# Mutating a nanobody against a Hymenobacter TonB family protein

The surface this nanobody covers, on a TonB family protein from Hymenobacter, combines the edge of a beta strand with neighbouring helices and loops. The strand offers backbone hydrogen bonds, while much of the rest is hydrophobic.

Target sequence: MQQDSMRAALFWSKTPLLKRGIGQRFERKQLIPEDNTYFSYIARMISFPVEAMRAMTEGTVTMRLTIDAAGRVVDSKLVESTIPTGAAGEASMVQQAQCVLRQVRFEPSTGGSEEVLRVSYAVN

Starting nanobody: QVQLVESGGGLVQAGGSLRLSCAASGFTVSDNPIHWYRQAPGKEREWVAAIDPPGGTTHYADSVKGRFTISRDNAKNTVYLQMNSLKPEDTAVYYCNVPLYDYGLTLKQYWGQGTQVTVSA

Predicted starting complex, target first:
Amino acid sequence: MQQDSMRAALFWSKTPLLKRGIGQRFERKQLIPEDNTYFSYIARMISFPVEAMRAMTEGTVTMRLTIDAAGRVVDSKLVESTIPTGAAGEASMVQQAQCVLRQVRFEPSTGGSEEVLRVSYAVN
Amino acid sequence: QVQLVESGGGLVQAGGSLRLSCAASGFTVSDNPIHWYRQAPGKEREWVAAIDPPGGTTHYADSVKGRFTISRDNAKNTVYLQMNSLKPEDTAVYYCNVPLYDYGLTLKQYWGQGTQVTVSA
């Protein structure tokens, strides 16, 4: 949380707002072109930790985001991690995903919503 | 098609210098973080250096700080590792690597074939 601000602030000043429902569209294989473009920007802000790269650690981090009406992420919760417990880089991989996902912005709406997003680290 | 091709390795005496090149195709080096790794016989692969997009901020492992310099030539889509004051413990196969977006929020690592550096006493 505390180390996330420099890269994320620069990134968000220039990127489009996410459309709500992107998590469900991903799960249903119904992503629209804007979703893919935004995912590629978000993924570039996530670093594969050196210790995880060295040990070839891989896996998926699933986060639930709470979004207010203005489109701000006001809470995030780790739902699931498939990264092996105690593996080199596990904590950093989870922290990277959480820090970046707390910085995403959504289009304003009439009320709050939730989004479930998965970050995957693949070696090959 | 993503491809990374390392070159510039060889045999050099301790105290010498080498410059490694990593020629990239299928992506733009200035838009992506590029890393150098090395693997000595019987050891785990070790991170060496990285250059970040787009401003080119550099990062180094403690073992190589002050001796190695990572840089890039955007016109040639190539990343370099200048290795000075080489020591026998720098002997390894050197790899360049890029983690690229794949599908959804997936980072996938791409590796070159490697180039051998051998530093004799």

Every structure and binding outcome here comes from computation rather than experiment. Residues are numbered sequentially along each chain, not by an antibody scheme.

At the start, the nanobody's third binding loop, CDR3, pairs its backbone with target Ser120 and Ala122. Each mutant makes one swap in the baseline, the best design so far.

1. Leu105Phe changes a CDR3 leucine that rests against target Phe39, Ile42, Arg118 and Val119 and shares a backbone hydrogen bond with Ser120. The swap is predicted to diminish binding sharply. The mutant has no reliable docked position, so a poor fit for the rigid ring is only an inference.

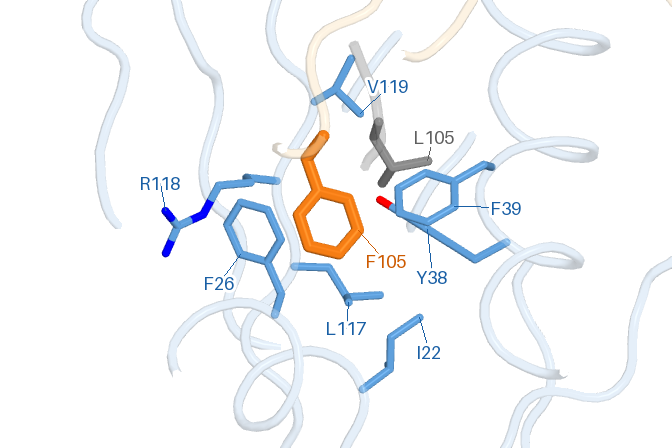
Leu105Phe, with the old side chain gray, the new one orange, and target residues including Phe39 and Val119 blue. Throughout, dashed lines are the polar contacts of just the one model drawn; the text follows the consensus of the predictions, so the two can differ.

2. Leu105Arg puts a positive charge at the same site, between target Phe39 and Val119. Predicted binding falls steeply. Again the complex cannot be modelled with confidence, but burying a charge among hydrophobic groups is usually costly.

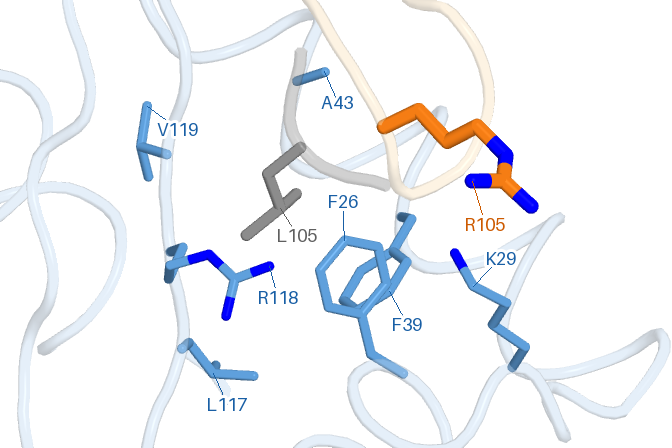
Leu105Arg laid onto the earlier design's pose, near target Phe39, Arg118 and Val119.

3. Leu107Phe enlarges a CDR3 residue that touches target Ala43, Ile46 and Tyr121 and pairs with the backbone of Ser120 and Ala122. Predicted binding is about level, so the baseline stays. The ring keeps the backbone bonds and exchanges target Tyr121 for Val119, apparently an even trade.

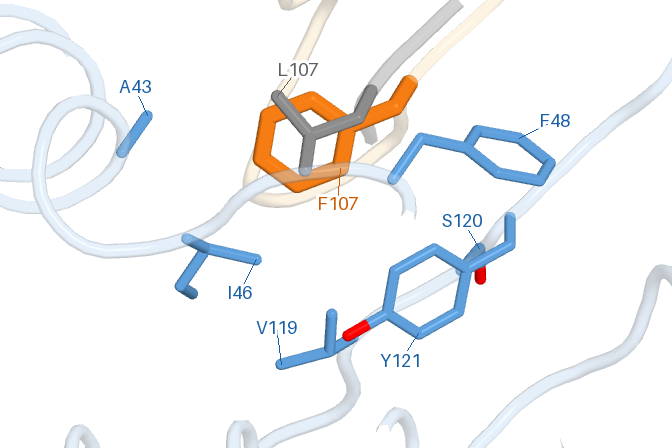
Leu107Phe among target Ala43, Ile46, Val119 and Tyr121.

4. Lys108Ser shortens a CDR3 lysine lying against target Asn124. Modelled binding hardly changes, and lysine is retained. Serine only grazes target Ala122 and Asn124, suggesting that the long, charged side chain adds little here.

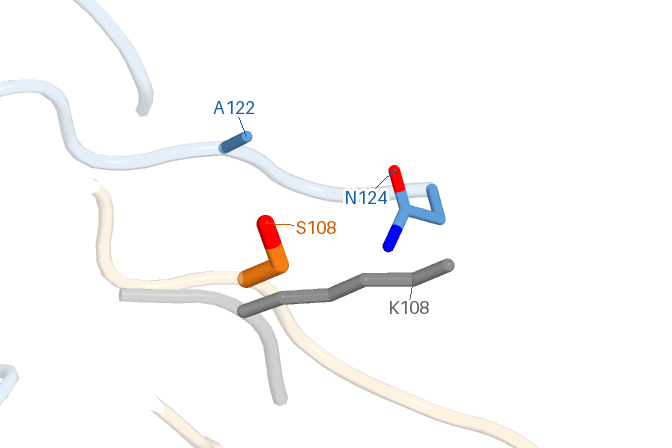
Lys108Ser beside target Ala122 and Asn124.

5. Asn97Ala removes an amide at the base of CDR3 that just brushes target Met53. This is predicted to boost binding, and the mutant becomes the baseline. Alanine has no consistent target partner, and binder Leu105 loses touch with target Arg118, so the contacts do not explain the gain.

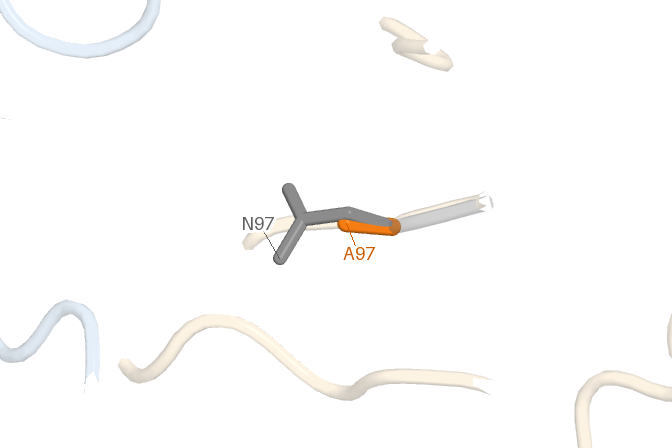
Asn97Ala with the old binder laid onto the new pose and no target residue close enough to draw.

6. Leu105Trp replaces the leucine, now nestled against target Phe39, Ile42, Ala43 and Val119, with a double ring. A large loss of binding is predicted. Tryptophan keeps target Phe39 and the Ser120 backbone bond, but otherwise meets Ile22, Phe26, Tyr38 and Leu117. Together with the phenylalanine and arginine mutants, this suggests a niche suited to a hydrophobic side chain of leucine's size.

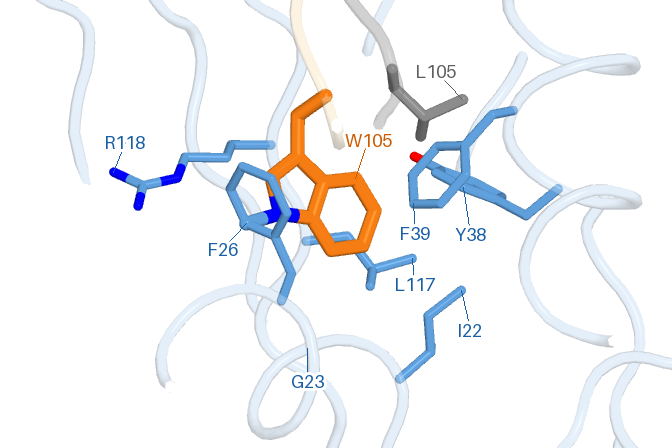
Leu105Trp among target Ile22, Phe26, Tyr38, Phe39 and Leu117.

7. Leu107Ile moves the branch point of a side chain that currently touches target Ile46, Ser47 and Tyr121. The swap is predicted to boost binding and is carried forward. Isoleucine sits against target Ile46 and Phe48, with the backbone pairing intact. Side chains that branch at the beta carbon, next to the backbone, favor extended strands, which may steady this pairing.

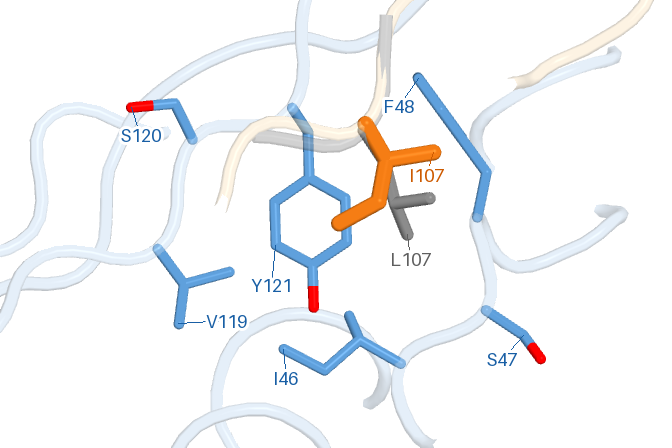
Leu107Ile near target Ile46, Ser47, Phe48 and Tyr121.

8. Pro99Met exchanges a CDR3 proline resting on target Phe48 and Met53 for a flexible chain. It is predicted to diminish binding greatly. Methionine reaches both partners, but binder Tyr37 leaves target Met56, and binder Trp111 loses its hydrogen bond to the backbone of target Val123. Proline's rigidity may help position these framework residues against the target.

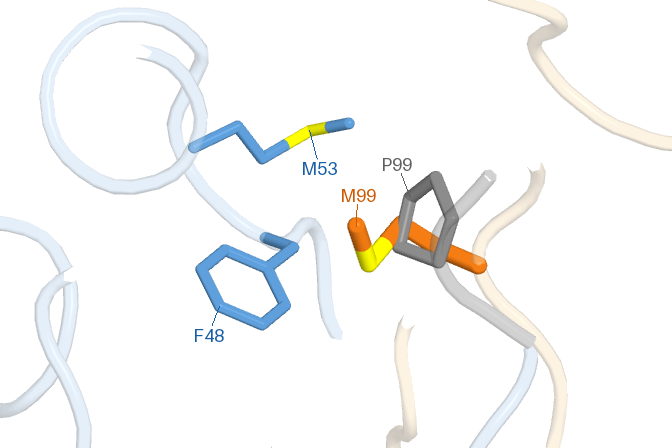
Pro99Met with target Phe48 and Met53.

9. His59Asp adds a negative charge in the CDR2 loop, where histidine makes glancing contact with target Arg54. Predicted binding holds steady, and the swap is not adopted. Aspartate does form a salt bridge with that arginine, but the cost of stripping water from both charges may cancel the benefit.

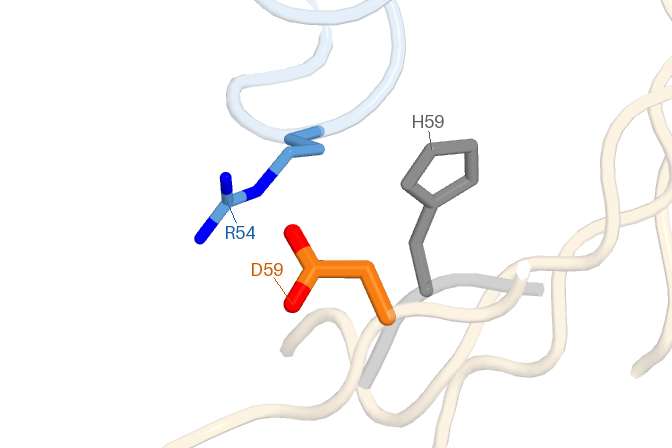
His59Asp next to target Arg54.

10. Gln109Gly deletes a CDR3 side chain that touches target Phe48, Met53 and Val123, at a position whose backbone bonds to Ala122. The result is a predicted boost in binding and a new baseline. Glycine pairs with the backbone of both target Ala122 and Asn124. In the framework, Glu44 gains a salt bridge to target Arg54, and Tyr37 shifts from target Met56 to lie against Met53 and Arg54, though other Met53 contacts are lost. Removing the side chain may let the strand pairing extend and the framework resettle.

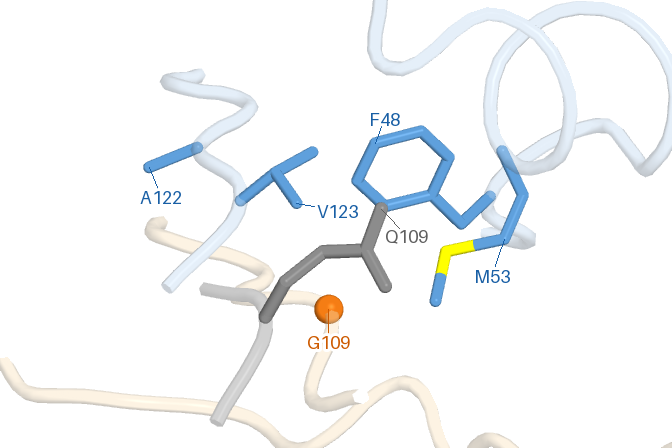
Gln109Gly near target Phe48, Met53, Ala122 and Val123.

11. Thr106Met lengthens a CDR3 residue that leans on target Ser120. Computed binding drops heavily. Methionine keeps that partner, so the contacts offer no explanation. One possibility is that beta-branched threonine helps hold the strand's shape.

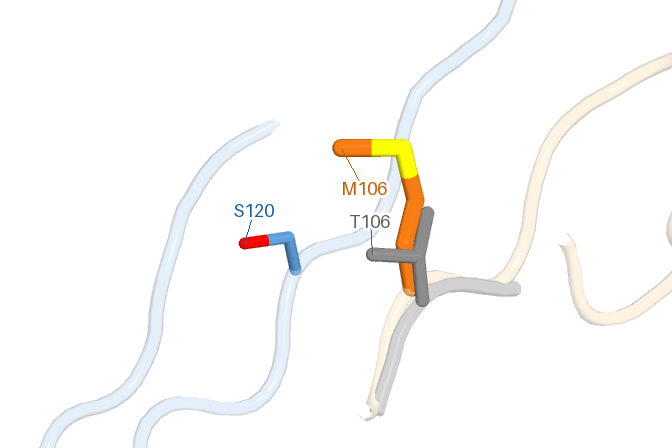
Thr106Met alongside target Ser120.

12. Gly104Ala adds a methyl group where CDR3 skims target Phe26, Phe39 and Ala43. The predicted effect is neutral, so glycine stays. Alanine meets target Phe26 and Phe39 more closely, apparently fitting without adding much.

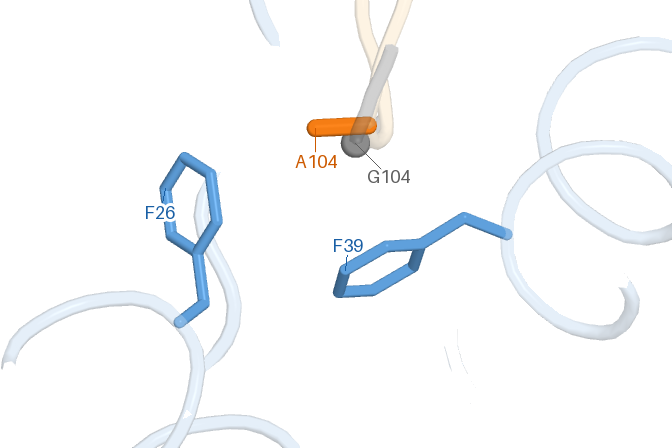
Gly104Ala with target Phe26 and Phe39.

13. Thr106Lys replaces the threonine next to target Ser120 with a long, charged chain. This is predicted to diminish binding severely. The local contact survives, but the framework rearranges, losing its salt bridge to target Arg54 and its contact with Val50 while regaining others at Met53 and Met56. Lysine, like methionine, lacks a beta branch, which may be their shared problem.

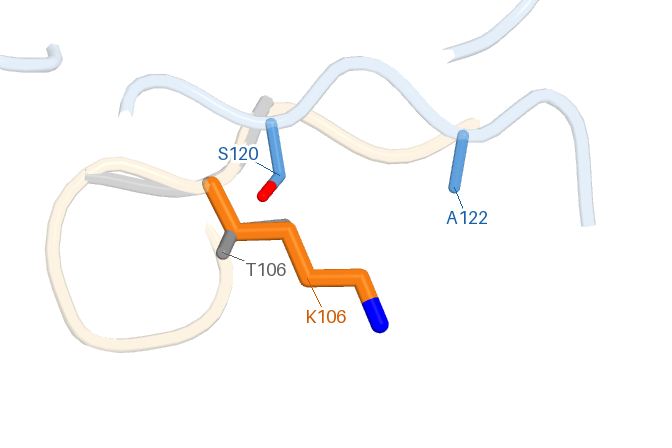
Thr106Lys near target Ser120 and Ala122.

14. Ile107Leu restores the original residue where isoleucine touches target Ile46 and Phe48. Binding is expected to be much weaker. Leucine keeps both partners and adds Tyr121, yet binder Gly109 loses its backbone bond to target Asn124, and binder Glu44 loses its salt bridge. The arrangement that arrived with Gly109 seems to depend on isoleucine.

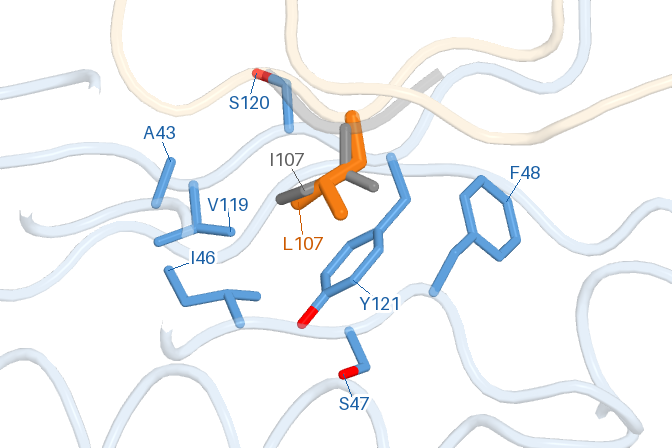
Ile107Leu among target Ile46, Phe48 and Tyr121.

15. Gly104Met introduces a long hydrophobic chain where glycine lightly meets target Phe26, Phe39 and Ala43. The swap is predicted to diminish binding. Methionine reaches target Phe26 and Leu31, while binder Tyr103 comes away from that phenylalanine. The new chain may be displacing a useful aromatic contact.

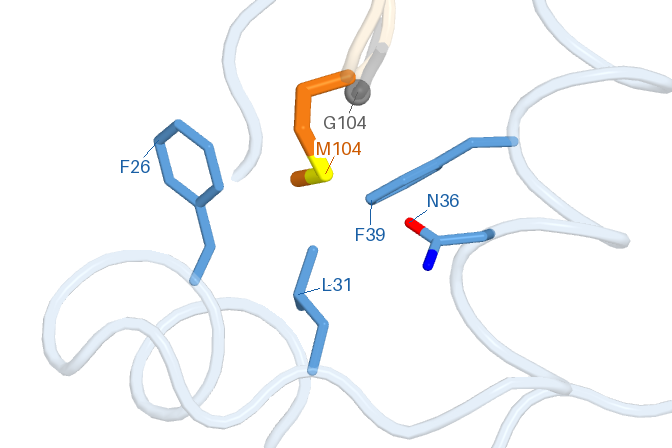
Gly104Met near target Phe26, Leu31, Asn36 and Phe39.

16. Gly104Ser places a small polar group at the same spot, by target Phe26, Phe39 and Ala43. Predicted binding declines. Serine touches target Phe26, and binder Tyr103 again loses that contact. Since alanine is tolerated, anything beyond a methyl group may disturb the tyrosine.

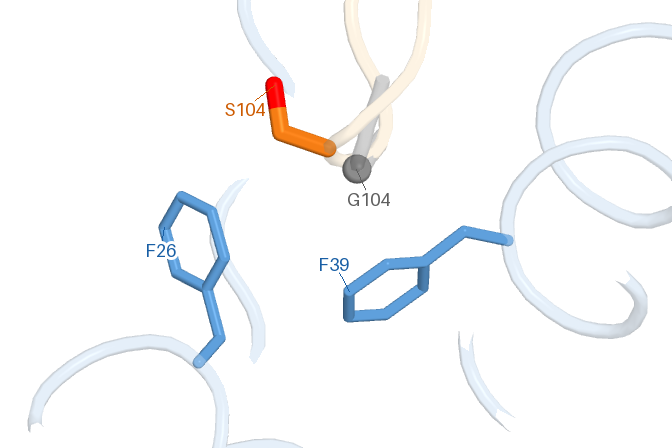
Gly104Ser beside target Phe26 and Phe39.

The best design overall is mutant 10, which carries Asn97Ala/Leu107Ile/Gln109Gly. Together these swaps are predicted to boost binding greatly over the start, and the interface is modelled with confidence.

Final nanobody: QVQLVESGGGLVQAGGSLRLSCAASGFTVSDNPIHWYRQAPGKEREWVAAIDPPGGTTHYADSVKGRFTISRDNAKNTVYLQMNSLKPEDTAVYYCAVPLYDYGLTIKGYWGQGTQVTVSA

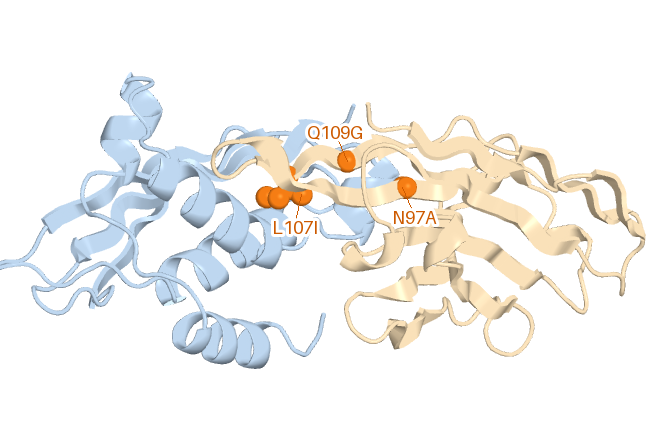
The final complex, with the target pale blue, the binder pale orange, and side chains that differ from the start as orange spheres.

What does this target want from a binder? The predictions favor a CDR3 strand whose positions 105, 107 and 109 pair with the backbone of target Ser120, Ala122 and Asn124. Along that strand they prefer leucine at 105 for the niche by target Phe39 and Val119, beta-branched threonine at 106, isoleucine at 107 against target Ile46 and Phe48, and glycine at 109.

Around the strand, they favor a binder with alanine at 97, proline at 99, and glycine or alanine at 104, leaving Tyr103 against target Phe26. In the final model, binder Tyr101 also meets target Ala43 and Arg44, while framework Tyr37, Glu44, Trp47 and Trp111 cover the patch from target Val50 to Met56.

The predictions argue against rings or arginine at binder position 105, long unbranched chains at 106, methionine at 99, and anything larger than alanine at 104. They reward an added side-chain contact less reliably than a well-shaped strand that keeps its backbone bonds.